The starting design was a 74-residue minibinder with two helices joined by a loop, and it had no reliably predicted position on its target, a cupin domain-containing protein from Micromonosporaceae. All structures and binding effects described here were computed, and none was measured.

Target sequence: MARVWYGGQQSRAHHRATGEVIVTEVADLPIGVSVSVWTFAPGSQVTLGPSYDDQSFTVLSGSGWVDSEENGRQDLKPGAAAYVPIEDTPTFGSADGMTVVKVFGGMMMPR

Starting binder sequence: SKDEIWNFIQRAVAAVVSKVFRVVMSALRRSKSKPEGDDEDEDEVAERIASALRALSRLLESHLTRVLRKMASS

Modelled complex:
Amino acid sequence: MARVWYGGQQSRAHHRATGEVIVTEVADLPIGVSVSVWTFAPGSQVTLGPSYDDQSFTVLSGSGWVDSEENGRQDLKPGAAAYVPIEDTPTFGSADGMTVVKVFGGMMMPR
Amino acid sequence: SKDEIWNFIQRAVAAVVSKVFRVVMSALRRSKSKPEGDDEDEDEVAERIASALRALSRLLESHLTRVLRKMASS
Repeated sequence: MARVWYGGQQSRAHHRATGEVIVTEVADLPIGVSVSVWTFAPGSQVTLGPSYDDQSFTVLSGSGWVDSEENGRQDLKPGAAAYVPIEDTPTFGSADGMTVVKVFGGMMMPR
Repeated sequence: SKDEIWNFIQRAVAAVVSKVFRVVMSALRRSKSKPEGDDEDEDEVAERIASALRALSRLLESHLTRVLRKMASS
């Protein structure tokens, strides 16, 4: 099932989006791991709300960026992954569009 | 058993990757063709997506193995 966020609208997870970002749920495994595909339309962005578990975002196609207070803006291209620790609220965006896979839950990074 | 856990991981990874692939390809098909000029070949785009999916598969396998080992050793 897909959920769509549009600009100015806040999600149930406190995400804030500008433009069209389509989230398609792919898997919700009973071991506390979930996978979703995020499709960013050109010019879209989303600021993540704080999360209670670690997340990773891996770019499959297109290009974009991730912006955080600690690391500033970092460009993303296919194969790149951004790790989002608990409570971080970075912004992801794409000028030309991108498709990203989010993996939520578990321990994504060794200690 | 270790064989049962391994088979579960392989099946879960394959299922997730297959679903991811279908979602991505559906999104790309909805996109219009690029403007004039020599854009990337569809085969080259598909190969880059396949390469990224292989990396995703290794990441998922490693992650699921770690999580299930923790549960099995508790």

The first step was R48E, in helix 2 of the binder, and with it the binder was predicted to bind about as before. Reversing the charge left the design without a dependable pose, so there were no contacts to interpret. The starting design remained the current lead.

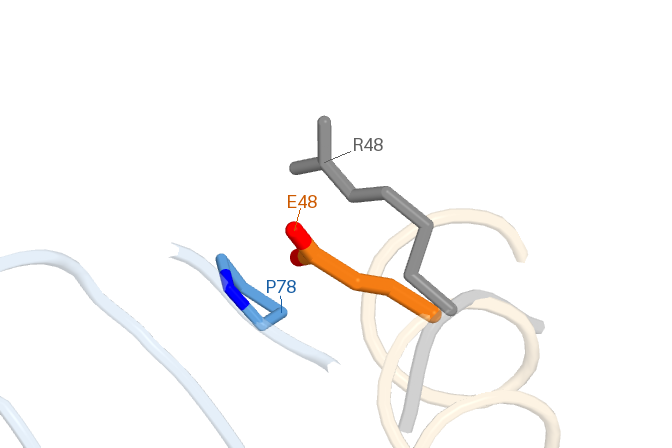
R48E near target P78, with the old side chain in gray, the new one in orange and target residues in blue. Dashes in these pictures mark polar contacts in a single prediction; only those that persist from model to model count as bonds in the text.

The next step, K70R near the end of helix 2, gave reason to expect much stronger binding. The binder now settled into a defined pose. Arginine offers more hydrogen-bonding groups than lysine, but R70 made no consistent contact with the target in this model, so its contacts did not explain the gain. This variant became the current lead.

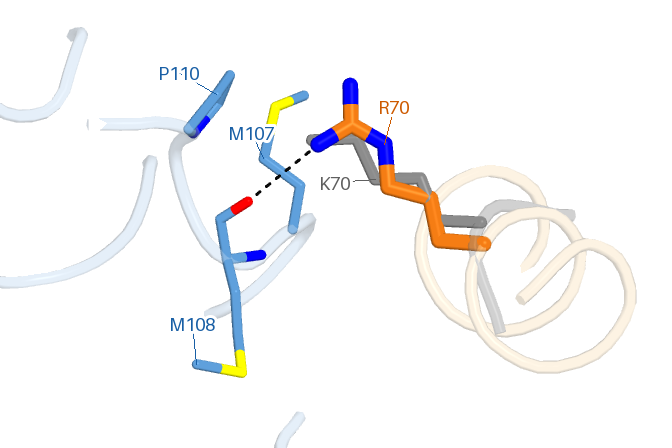
K70R with target M107, M108 and P110, the old binder laid onto the new pose.

After F8Y, A52P and A55H together, predicted affinity fell. In helix 1, Y8 brushed target L29 and P30, where F8 had brushed I31. In helix 2, P52 kept alanine's packing on target L60 and added P78 and G79, while position 55 still only grazed G79. Farther along, binder H63 lost its packing on target Q55 and its hydrogen bonds to S56 and the G105 backbone. Proline may have distorted the helix, though it was not tested alone. The lead was unchanged.

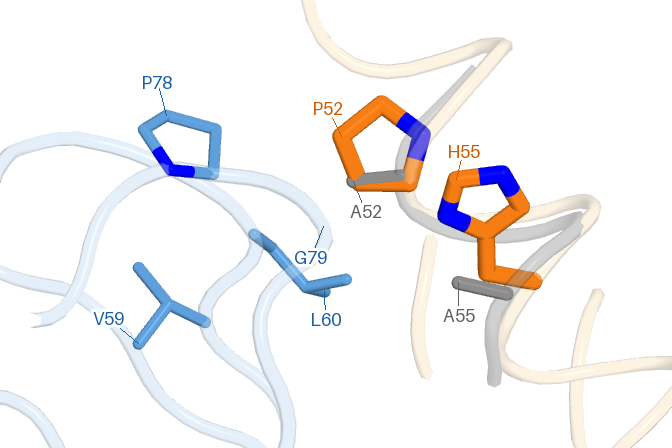
A52P and A55H with target V59, L60, P78 and G79.

With R66K and V67T, the binder was predicted to bind far more loosely. Binder R66 had rested on target G106, and V67 against target I31, V33 and G105; the variant had no dependable pose. Threonine is about the size of valine, but its hydroxyl may have suited that nonpolar patch poorly. Either substitution could have been responsible, and both were dropped.

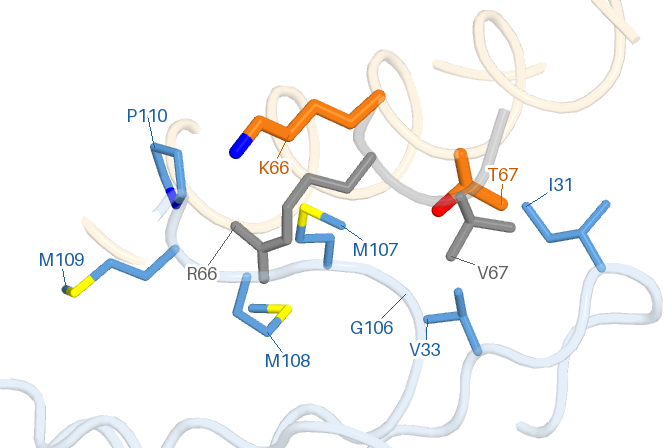
R66K and V67T with target I31, V33 and G106 through P110.

V67K with R70E gave reason to expect much weaker binding. Again no pose could be trusted. Lysine brought a charge to where valine had met target I31, V33 and G105, and glutamate replaced the arginine that had first brought a defined pose. Both were plausible causes, and neither was kept.

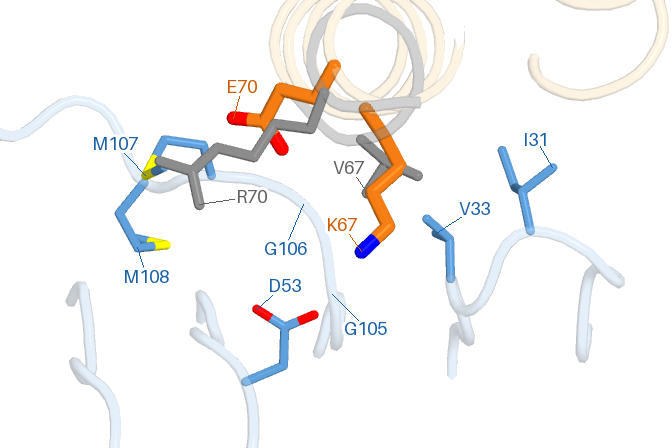
V67K and R70E with target I31, V33, D53 and G105 through M108.

Predicted affinity after V24I, K34A and L56F was essentially unchanged. I24 packed against target L60 and T99, which valine had only skimmed, and F56 extended leucine's contact with target V101 to T58 and V103. Loop position 34 had no lasting contact either way. Other packing grew too, but binder K19 and H63 lost their hydrogen bonds to target V26 and S56, respectively, perhaps offsetting the gains. The lead stood.

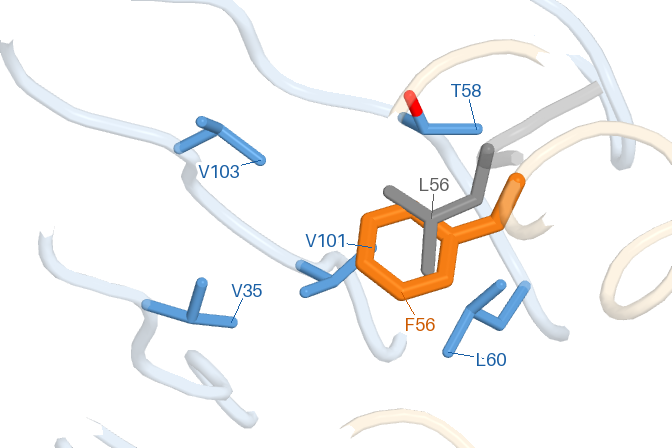
L56F with target V35, T58, L60, V101 and V103.

With A27N alone, in helix 1, the binder was predicted to bind far more loosely. Alanine had made no steady contact, asparagine only grazed target T39, and binder H63 lost its packing on target Q55. Asparagine favors helices less than alanine does, but these small contact changes did not account for so large a drop. It was not kept.

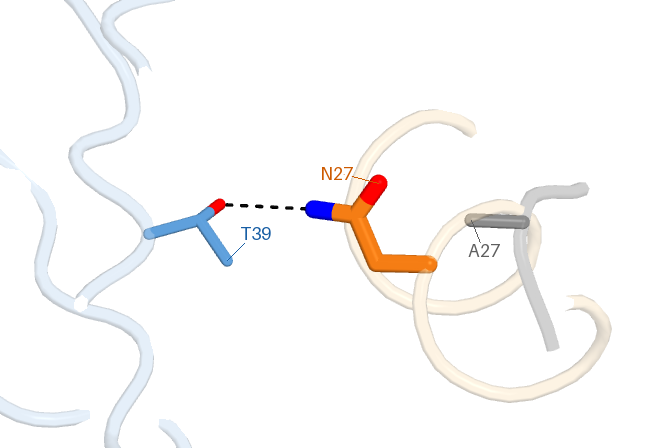
A27N with target T39.

L59V with M71L, both in helix 2, gave reason to expect stronger binding. Binder L59 had packed on target S56, whereas the shorter valine lightly touched S56, T58 and A81. L71 lay against target I31, as methionine had. The less flexible leucine may have paid a smaller price for being held there, but the contacts showed no clear source for the gain. Both substitutions entered the current lead.

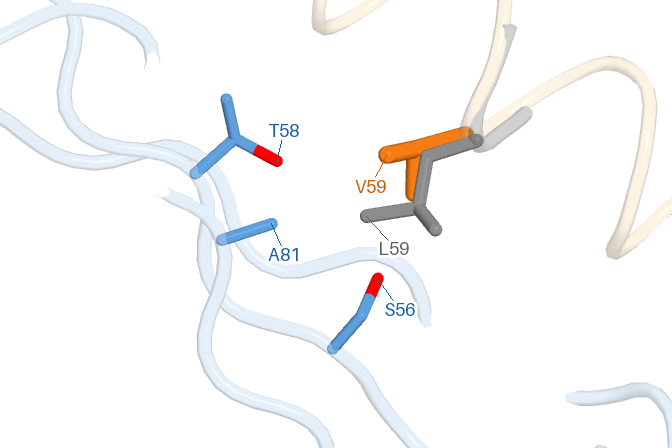
L59V with target S56, T58 and A81.

After N7R, A52I and L56F, predicted affinity improved. Position 7 made no steady contact before or after. Binder A52 had packed on target L60, and isoleucine also reached P78 and G79. F56 lay on target V101 and V103, where leucine had met T58 and V101. Binder V20, V24 and L28 gained packing on target V101, L60 and S61, respectively, while binder A55 left target G79. Larger nonpolar side chains plausibly filled the space over these strands better, although L56F had brought no net gain in its earlier combination. All three were carried forward.

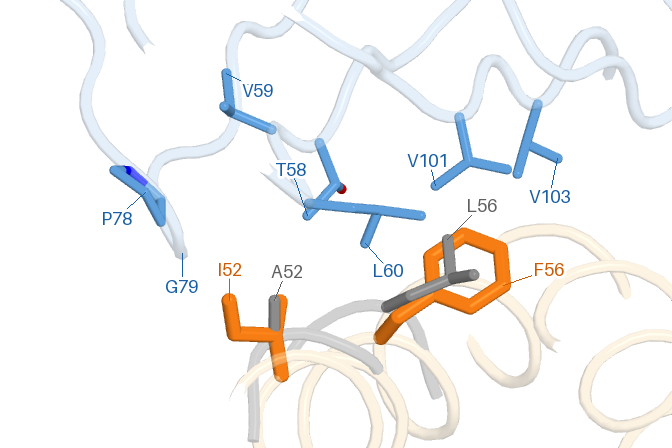
A52I and L56F with target T58, V59, L60, P78, G79, V101 and V103.

With L28F, F56I and R66K, the binder was predicted to bind far more loosely. F28 lost leucine's contact with target S61. I56 met target T58, L60 and V101 but missed V103. K66 kept target G106 but lacked arginine's packing on M107 and M108. Binder F8, V20 and V24 also lost packing. R66K had now appeared in two poor variants, which made it suspect without proving it the cause. The lead stayed as it was.

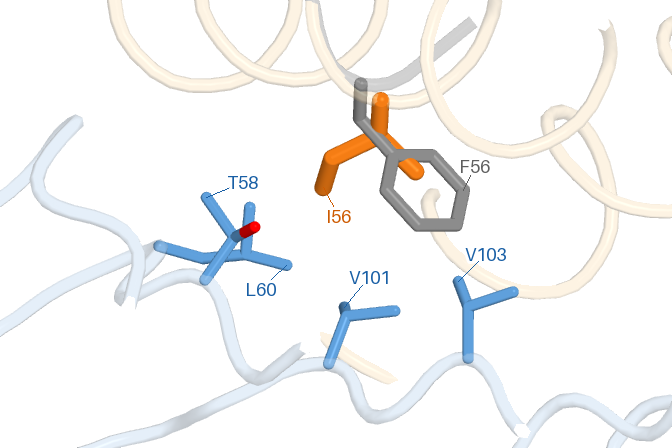
F56I with target T58, L60, V101 and V103.

I52F gave reason to expect much weaker binding. The ring kept target L60 but traded P78 and G79 for T58, V59 and V101. Binder F56 and H63 picked up packing, while in helix 1, V20, V23 and V24 came away from target V26, T24 and V37, respectively. The ring was probably too bulky for both helices to sit well at once. Isoleucine was retained.

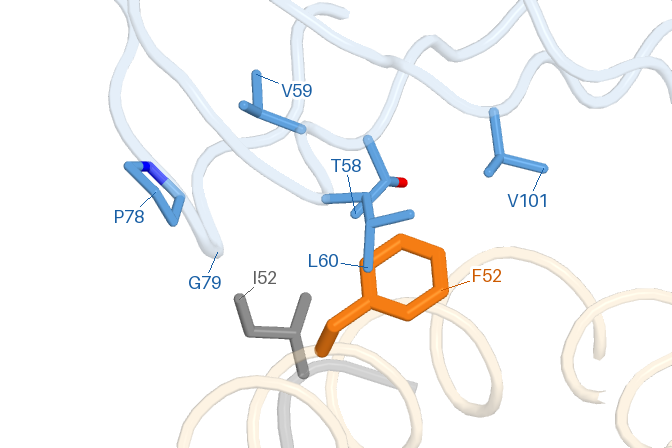
I52F with target T58, V59, L60, P78, G79 and V101.

Predicted affinity after A27N, V59F and L68V stayed about the same. N27 now hydrogen-bonded to target T39, which alanine had only brushed. F59 packed on target V103, where valine had skimmed S56 and M107, and V68 kept leucine's contact with target I31. Binder H63 and L64 gained packing as F8, V24 and L28 lost some. The earlier penalty for A27N therefore seemed to depend on its surroundings, or was offset here. None of these was kept.

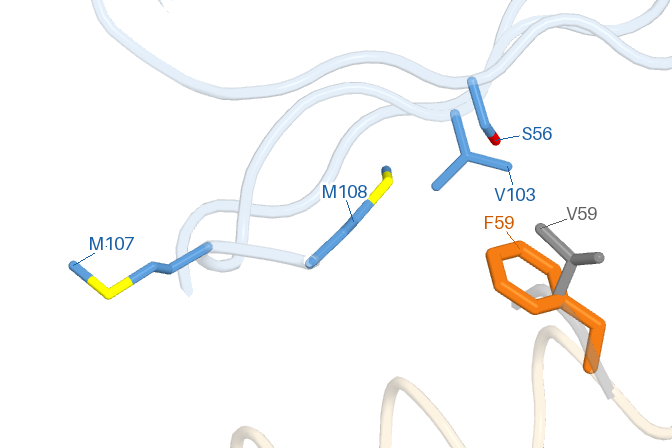
V59F with target S56, V103, M107 and M108.

With V23I, in helix 1, the binder was predicted to bind much as before. Isoleucine covered target T24 and V37 just as valine had, while binder V20 and V24 lost some packing. The extra carbon apparently found nothing useful to fill, and valine stayed.

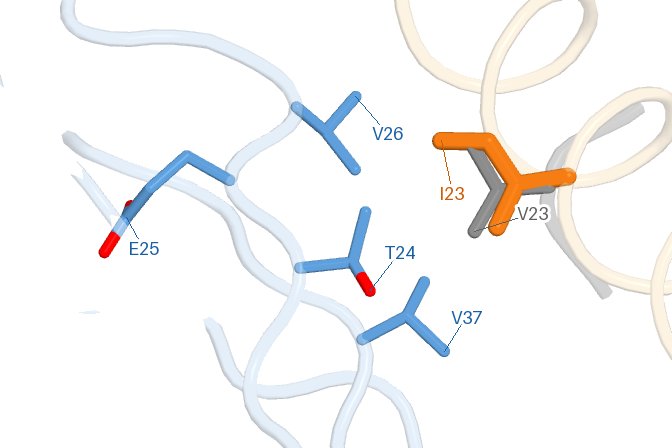
V23I with target T24, E25, V26 and V37.

L28V gave reason to expect neither stronger nor weaker binding. The shorter side chain lost leucine's contact with target S61, suggesting that this contact, late in helix 1, contributed little. The lead kept leucine.

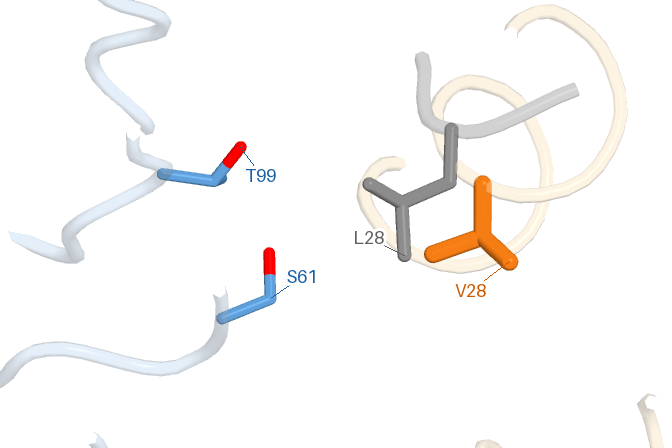
L28V with target S61 and T99.

After K19V, predicted affinity dropped sharply. Binder K19 had both packed on target V26 and hydrogen-bonded to its backbone. Valine kept the packing but had no side-chain donor. Since this substitution stood alone, the lost hydrogen bond to the strand was the likeliest explanation. Lysine was retained.

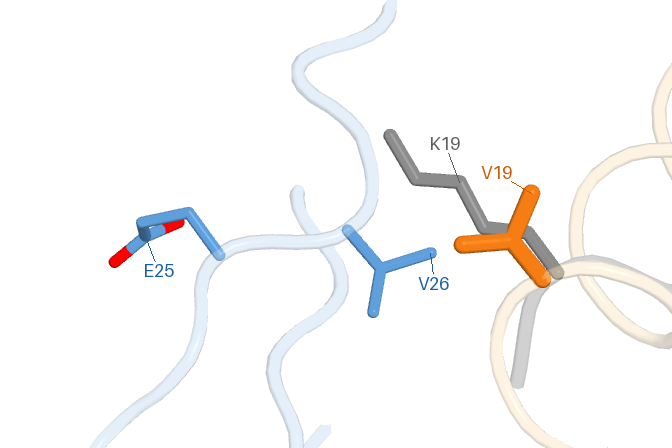
K19V with target E25 and V26.

With V16I and K32V, both in helix 1, the binder was predicted to bind more loosely. Binder V16 had packed on target V35, but isoleucine met target A27 and L29 instead. Position 32 had no steady contact in either form. Binder V20 moved from target V26 and V101 to V35, and F8 left target I31, despite new packing by binder V23 and L28. The larger residue at 16 may have shifted the helix, though it was not tested alone. Neither substitution was kept.

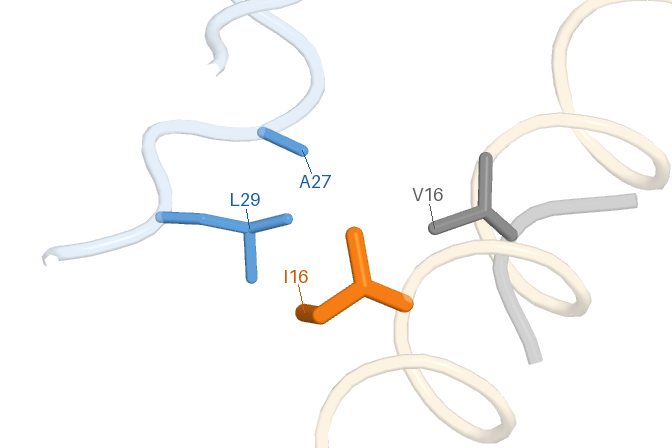
V16I with target A27 and L29, the old binder laid onto the new pose.

The best design overall carried N7R, A52I, L56F, L59V, K70R and M71L. It had a confidently modelled interface and was predicted to bind far better than the start.

Final binder sequence: SKDEIWRFIQRAVAAVVSKVFRVVMSALRRSKSKPEGDDEDEDEVAERIASILRAFSRVLESHLTRVLRRLASS

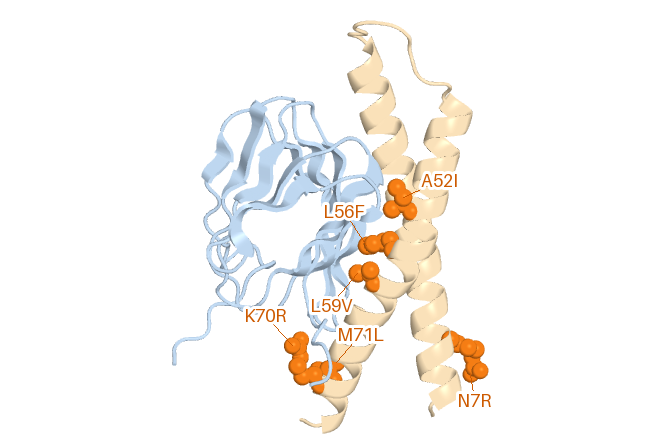
The final complex, with the target in pale blue, the binder in pale orange and side chains that differ from the start as orange spheres.

For this target, the predictions favored two helices laid across a largely nonpolar face of strands. In helix 1, binder valines 16, 20, 23 and 24 covered target T24, V26, V35, V37, L60, T99 and V101. In helix 2, binder I52, L53, F56 and L60 covered the stretch from target P78 and L60 to V103, with a medium branched side chain favored at 52 and an aromatic ring accommodated at 56. Binder F8, L64, V67, L68 and L71 supplied nonpolar packing around target I31 and V33.

The favored polar residues had specific partners. Binder K19 hydrogen-bonded to the target V26 backbone, and H63 to target S56 and the G105 backbone. Binder R66 lay along target G106 to M108, and in the final model R70 formed a salt bridge with target D53.

The predictions argued most directly against valine at binder position 19 and phenylalanine at 52, and against asparagine at 27 in at least one setting. From combined substitutions, they also cautioned against polar or charged residues at 67, lysine at 66, glutamate at 70, proline at 52 and extra bulk at 16. Modest size changes at 23 and 28 were tolerated but brought no predicted gain.